Scientist: The target is an Ecp2 effector protein domain-containing protein from Sordariomycetes, possibly just one domain of it: MHASRTFTSIALALFGAQAANAWLLEFWGTQSNCAKQGNSAADNSAGGLSGDSNSCMMAYYDLKAMKVTEWDDKCTVKVYAGDSLDCRGEVIYEKTKEEAKDDGELADSEDGAYMCLTGLAGHPGPYYASYEC

The starting binder is a nanobody: EVQLVESGGGLVQAGGSLRLSCAASGFISDIDFLGWYRQAPGKQRVVVASIIKGKSYYYPDSVKGRFTISRDNAKNTVYLQMNSLKPEDTAVYYCAKLDGWNVADMHWGQGTQVTVSS

Folding the sequences together gives this model.
């Protein structure tokens, strides 16, 4: 399956190694469901170790919803729109976890923010994302 | 190290068709992303067709209904069928492959020129 599932392991702490949390971004482009429950499997996902940046990830070709799991407090999620292949398009979303919480976007998930990306109607895809710490 | 080699480009009259091929040196059956991009002179490289997770297909509106991406996993080959070609389709066409989702890890072919005369 996706490499992002291999980053979430409580078992790593059992071996005495430095504990590692894993952030995960999940993207939905083929569903317009912005309900807080009953999410289908994401169309695409990407992740990394806690505190590690990823300067450009492919999100999806249409983007209706996004979820960020294990969002590090100091890290910013950005979404880019346009034909650029490497996060050089227009920034259409840019928030820290606290900003997303303050905007009412941390919904129905104990560990993530679920965003309805309805503001993207004027910004055709494809879409890319970054996780900047 | 993965190598991608495009072929099938050339000169064609408007309204014509071409089929591009992309031979990969490694397996493509479990790849997260396969795509075709094009770059016209003085412009950025842009996606024209792609397959995500072997089953989610994308085409921008400019080529939708005219271009079709496909693959043959046994031959490790990706194809782009281009129909009803227009002069604005003139570009260098690149095959691309990504395992994972970090765009910096994308593998590119060397490109093949497609020229559509009016």

How does it sit?

Colleague: All structures and binding changes here are computed predictions, not observations. Numbering runs sequentially along each chain, without an antibody scheme.

In the binder's CDR3 loop, Trp101 and Val103 form backbone hydrogen bonds with target Met58 and Cys56, respectively. In CDR1, Phe33 rests on that methionine. CDR2 meets target Tyr60 and Tyr61, while framework residues Tyr37, Arg45 and Trp108 gather around target Leu85.

Scientist: Each round builds on the baseline, the best design so far. How favourable is binding with lysine in place of the binder's Asp32 and methionine in place of its Tyr58?

Colleague: Predicted favourability falls sharply, and no reliable pose emerges. Asp32 in CDR1 has no lasting contact, whereas Tyr58 in CDR2 lies against target Tyr61. Losing that aromatic pairing may matter, but neither mutation is isolated.

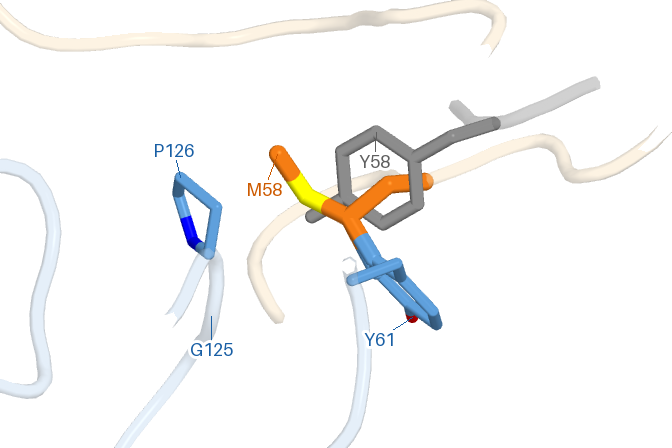
Methionine (new, orange) in place of Tyr58 (old, gray), with target Tyr61, Gly125 and Pro126 (blue). Throughout, dashed lines are the polar contacts of just the one model drawn; only those that persist from model to model count as bonds in the text.

Scientist: How's binding affected by asparagine in place of Leu98 and phenylalanine in place of Trp101, both in CDR3?

Colleague: Negatively, the model predicts, with the pose uncertain. Leu98 grazes target Met58, and Trp101 covers target Ser45 and Ala46. Either mutation could remove useful nonpolar surface.

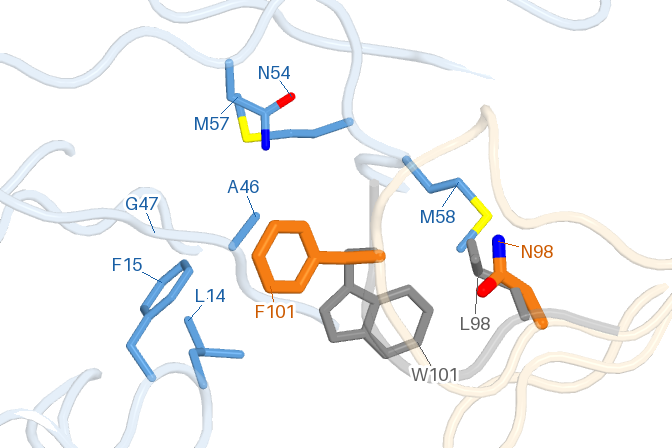
Asparagine in place of Leu98 and phenylalanine in place of Trp101, with target Ala46, Gly47, Met57 and Met58.

Scientist: Which direction does binding move with phenylalanine in place of Val103?

Colleague: Steeply downward in the prediction, without a dependable pose. Valine nestles among target Cys56, Met57, Leu85 and Tyr128, where a ring may fit poorly.

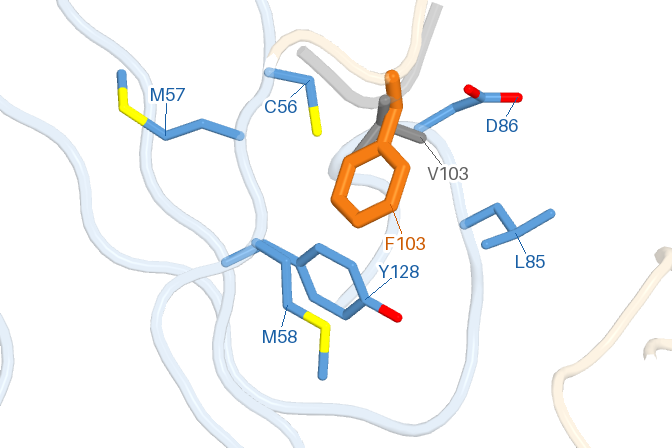
Phenylalanine in place of Val103, with target Cys56, Met57, Leu85 and Tyr128.

Scientist: In CDR2, do glutamate in place of Lys55 and threonine in place of Tyr57 compromise binding?

Colleague: No, predicted binding roughly matches the baseline, so neither is kept. Both original residues lack steady contacts, as does the glutamate. The threonine brushes target Tyr61, and binder Val47 gains contact with target Pro126, without net benefit.

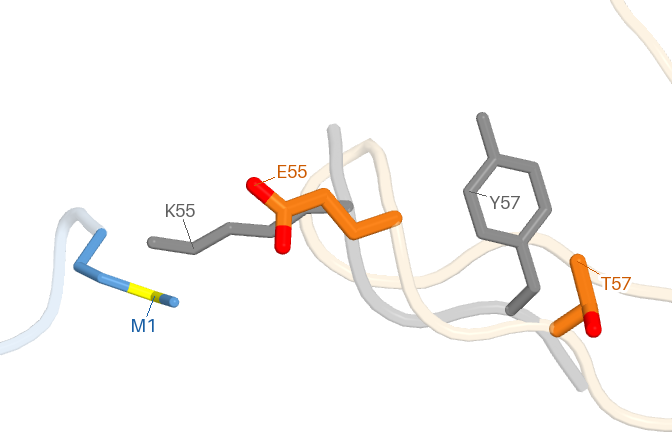
Glutamate in place of Lys55 and threonine in place of Tyr57, with target Met1.

Scientist: How does favourability change with phenylalanine in place of the binder's Tyr58?

Colleague: It is predicted to go down, and the placement becomes unclear. Phenylalanine keeps the ring that meets target Tyr61 but lacks the hydroxyl, suggesting that this polar group matters too.

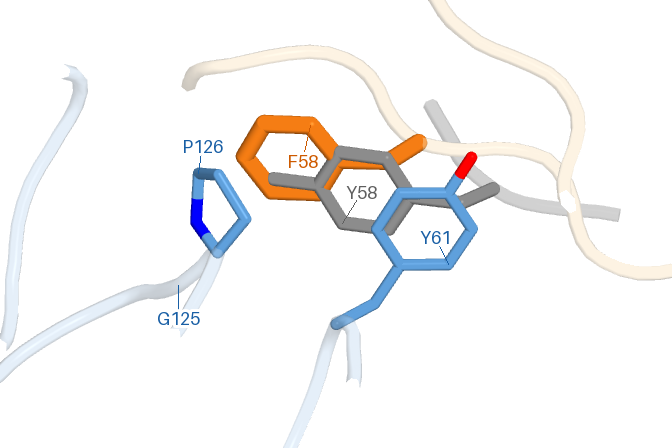
Phenylalanine in place of Tyr58, with target Tyr61, Gly125 and Pro126.

Scientist: How's binding affected by tryptophan in place of Val103?

Colleague: Very negatively in the model, which finds no convincing pose. The double ring probably crowds valine's niche and could disturb the backbone bond to target Cys56.

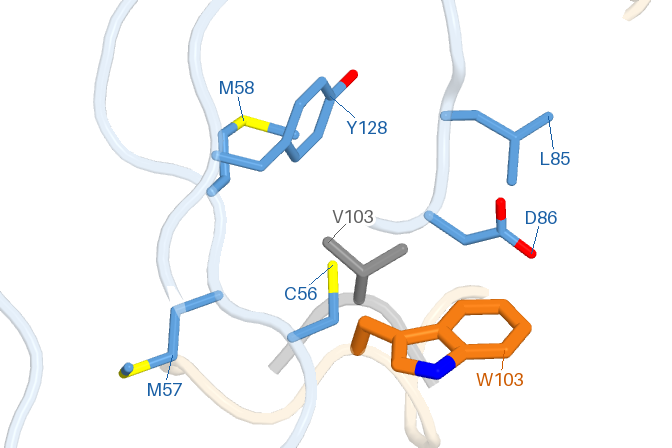
Tryptophan in place of Val103, overlaid on the earlier pose, with target Cys56, Met57 and Tyr128.

Scientist: Which way does binding move with phenylalanine in place of Tyr58 plus valine in place of CDR3's Met106?

Colleague: Far downward, by prediction, with the pose unresolved. The phenylalanine alone costs less, so Met106 may contribute more than its faint contact with target Met58 suggests.

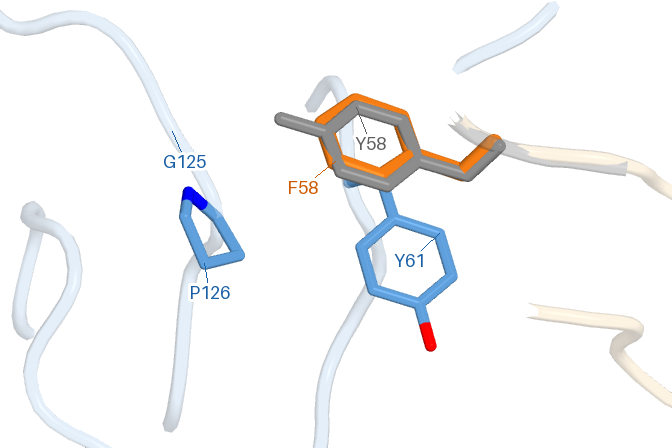
Phenylalanine in place of Tyr58, overlaid on the earlier pose, with target Tyr61, Gly125 and Pro126.

Scientist: Do leucine in place of Phe33 and phenylalanine in place of Val103 compromise binding?

Colleague: Yes, predicted binding weakens. Leu33 loses the contact with target Met58. Phe103 keeps the backbone bond to target Cys56 but touches Met58 instead of Met57. The contacts don't explain why this pair costs less than Phe103 alone.

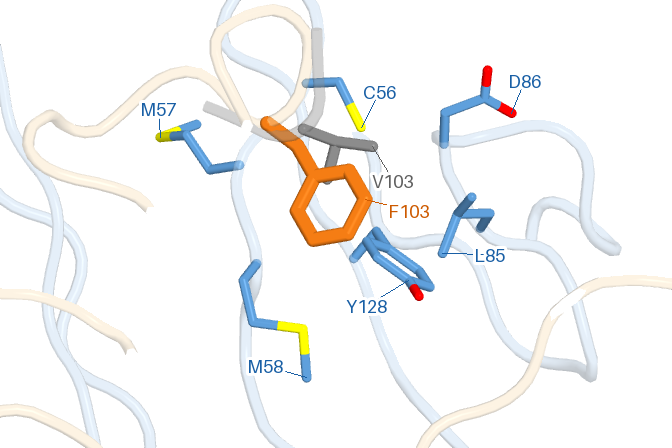
Phenylalanine in place of Val103, with target Cys56, Met57, Met58 and Tyr128.

Scientist: What happens to favourability with lysine in place of CDR2's Ser50?

Colleague: Computed favourability drops greatly, leaving no trustworthy pose. The small serine hydrogen-bonds to target Tyr61, and a long, charged side chain may not fit there.

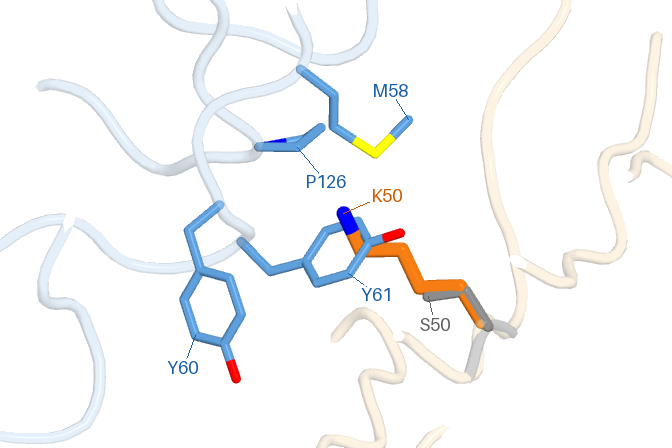
Lysine in place of Ser50, overlaid on the earlier pose, with target Met58, Tyr60 and Tyr61.

Scientist: How's binding affected by tyrosine in place of CDR2's Ile52 and proline in place of CDR3's Asp99?

Colleague: Positively, the model predicts, and both enter the baseline. Ile52 touches target Tyr60 and Tyr61; tyrosine keeps the Tyr60 contact and hydrogen-bonds to target Asn44. Position 99 has no stable contact either way, though proline might stiffen the loop. This round cannot divide the credit.

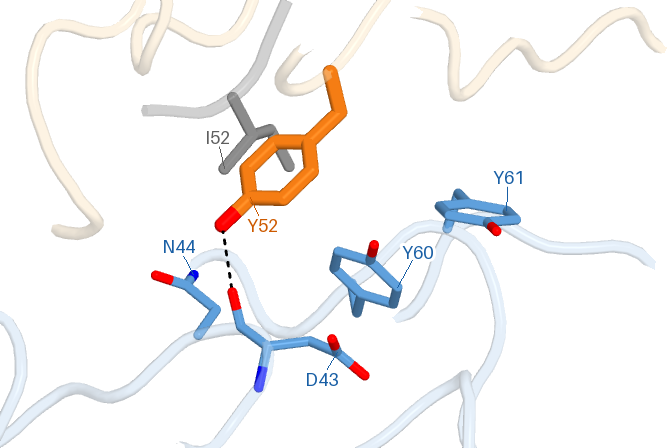
Tyrosine in place of Ile52, with target Asn44, Tyr60 and Tyr61.

Scientist: Which direction does binding move with arginine in place of Phe33 and threonine in place of Val103?

Colleague: Sharply downward in the prediction, with no settled pose. In this baseline, Phe33 lies against target Asn44 and Met58, and Val103 against target Cys56, Met57 and Tyr128. Both mutations bring polarity to largely nonpolar contacts, so either could be responsible.

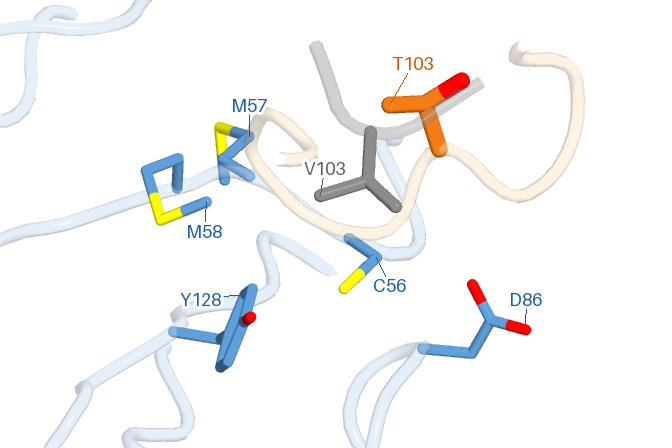
Threonine in place of Val103, overlaid on the earlier pose, with target Cys56, Met57 and Tyr128.

Scientist: Does glutamate in place of Lys55, by itself, compromise binding?

Colleague: No, it's a large predicted improvement, and it joins the baseline. Neither side chain steadily touches the target, but binder Tyr52 and Val103 both gain contact with target Met58. The charge reversal may act indirectly, through electrostatics or loop positioning.

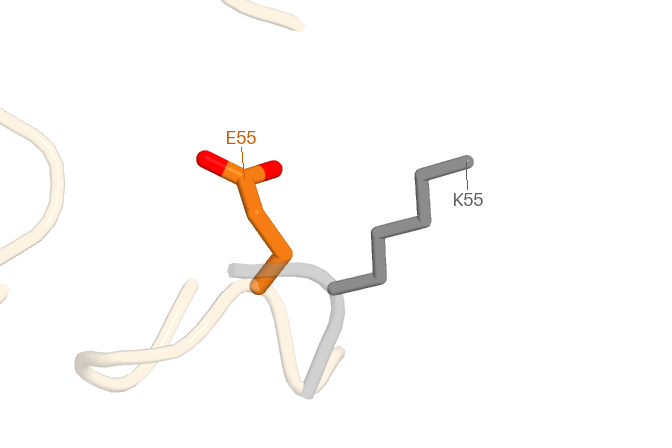
Glutamate in place of Lys55, with the old binder overlaid on the new pose and no target residue near enough to draw.

Scientist: How is favourability affected by phenylalanine in place of Met106?

Colleague: It is predicted to fall a long way, and the pose is uncertain. Flexible methionine only skims target Met58; a rigid ring may be harder to accommodate.

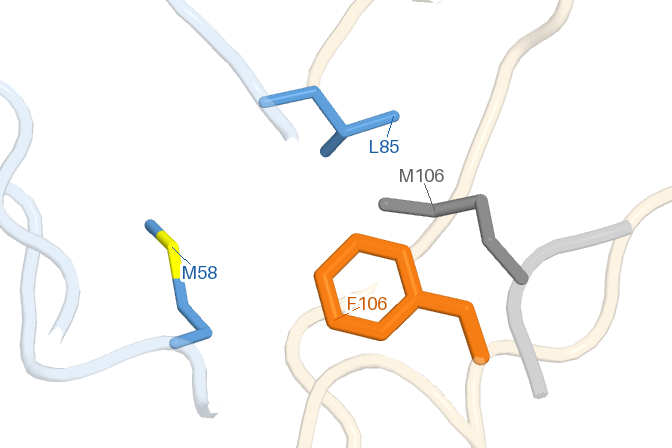
Phenylalanine in place of Met106, with target Met58 and Leu85.

Scientist: How's binding affected by leucine in place of Tyr52?

Colleague: Very negatively, in the model. Tyrosine now spans target Met58, Tyr60 and Tyr61. Leucine keeps the latter two but trades Met58 for Asn44. Binder Ser50 regains its bond to target Tyr61, among other gains, but binder Val47 loses a backbone bond to target Asp83, and Arg45 and Trp101 lose target Leu85 and Ser45, respectively. The ring may help seat the whole binder.

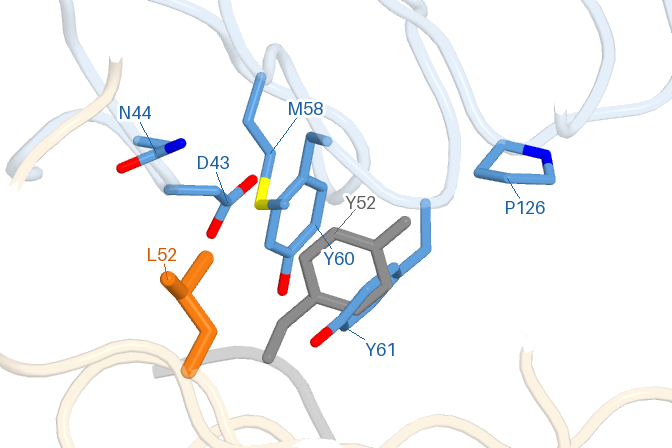
Leucine in place of Tyr52, with target Asn44, Met58, Tyr60 and Tyr61.

Scientist: Which way does binding move with threonine in place of the binder's Tyr57?

Colleague: Downward, by prediction. Either residue only brushes target Tyr61. Binder Phe33 gains contacts, but Tyr52 and Val103 lose target Met58, and Arg45 loses target Leu85. This cost may have masked glutamate's benefit when the two came together, although that baseline differs.

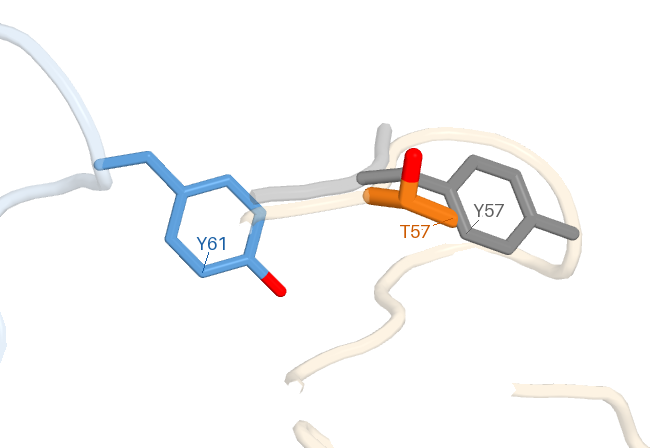
Threonine in place of Tyr57, with target Tyr61.

Scientist: Does threonine in place of the binder's Tyr58 compromise binding?

Colleague: Yes, severely, the model predicts. Tyrosine here lies against target Tyr61 and Pro126 and hydrogen-bonds to the backbone of Gly125. Threonine keeps only Pro126, presumably for lack of reach. Framework Val46 and Val47 also lose their hold on target Asp83, and new framework contacts don't compensate.

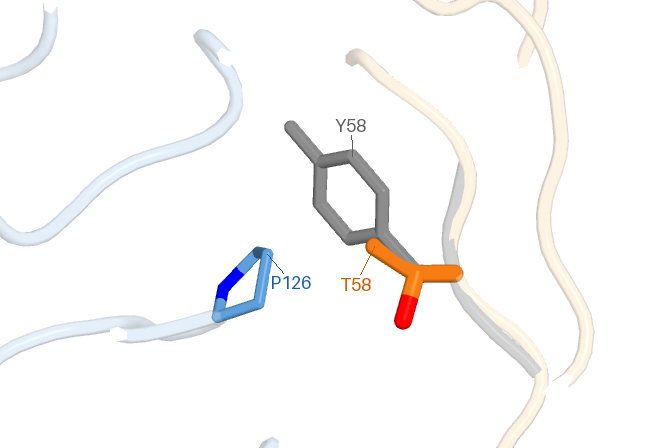
Threonine in place of Tyr58, with target Pro126 and the old binder overlaid on the new pose.

Scientist: How does favourability change with alanine in place of Trp101 and tyrosine in place of Val103?

Colleague: Predicted favourability plunges, and no reliable pose remains. Alanine removes the ring system from a residue covering target Ser45, Ala46, Gly47 and Met57, while tyrosine adds bulk beside target Cys56. Both plausibly hurt, but their effects aren't separated.

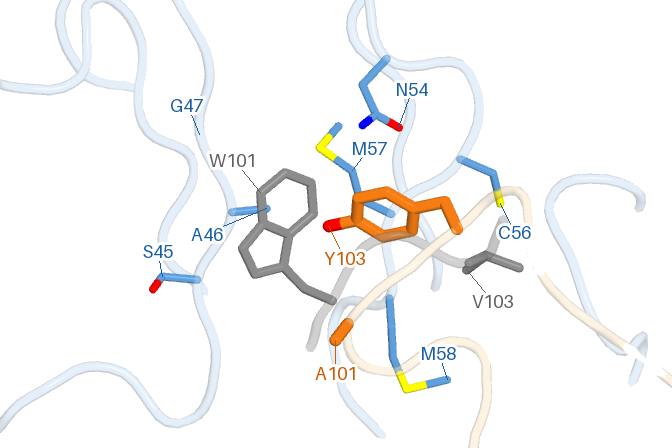
Alanine in place of Trp101 and tyrosine in place of Val103, overlaid on the earlier pose, with target Ser45, Ala46, Cys56 and Met57.

Scientist: Which design comes out best?

Colleague: The one with tyrosine in place of Ile52, glutamate in place of Lys55 and proline in place of Asp99. It is predicted to bind far better than the start, with a confidently modelled interface: EVQLVESGGGLVQAGGSLRLSCAASGFISDIDFLGWYRQAPGKQRVVVASIYKGESYYYPDSVKGRFTISRDNAKNTVYLQMNSLKPEDTAVYYCAKLPGWNVADMHWGQGTQVTVSS

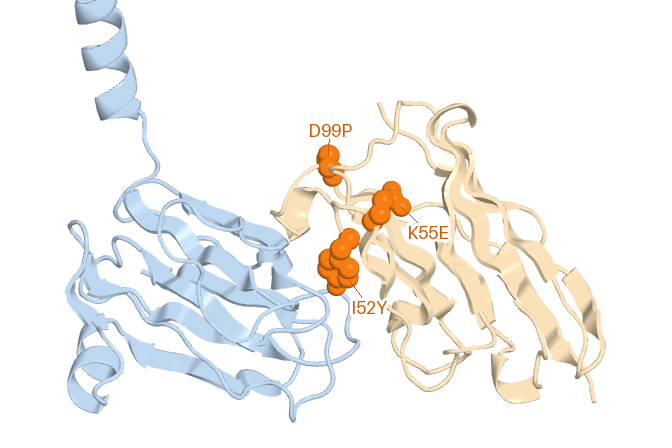
The final complex, with the target pale blue, the binder pale orange and the mutated side chains as orange spheres.

Scientist: So what does this target want from a binder?

Colleague: The predictions favour a CDR3 that pairs its backbone with target Cys56 and Met58, carrying a broad tryptophan at 101 and a compact, nonpolar valine at 103. In CDR2, they favour tyrosine at 52, spanning target Met58, Tyr60 and Tyr61, and tyrosine at 58, offering both ring and hydroxyl near target Tyr61, Gly125 and Pro126. Binder Phe33 helps cover target Met58, while the framework holds target Asp83 and Leu85.

Binder positions with little direct contact matter too: the model prefers glutamate at 55, tyrosine at 57 and methionine at 106. It argues against aromatic bulk at 103, phenylalanine at 106, lysine at 50, and trimming the tyrosines at 52 and 58.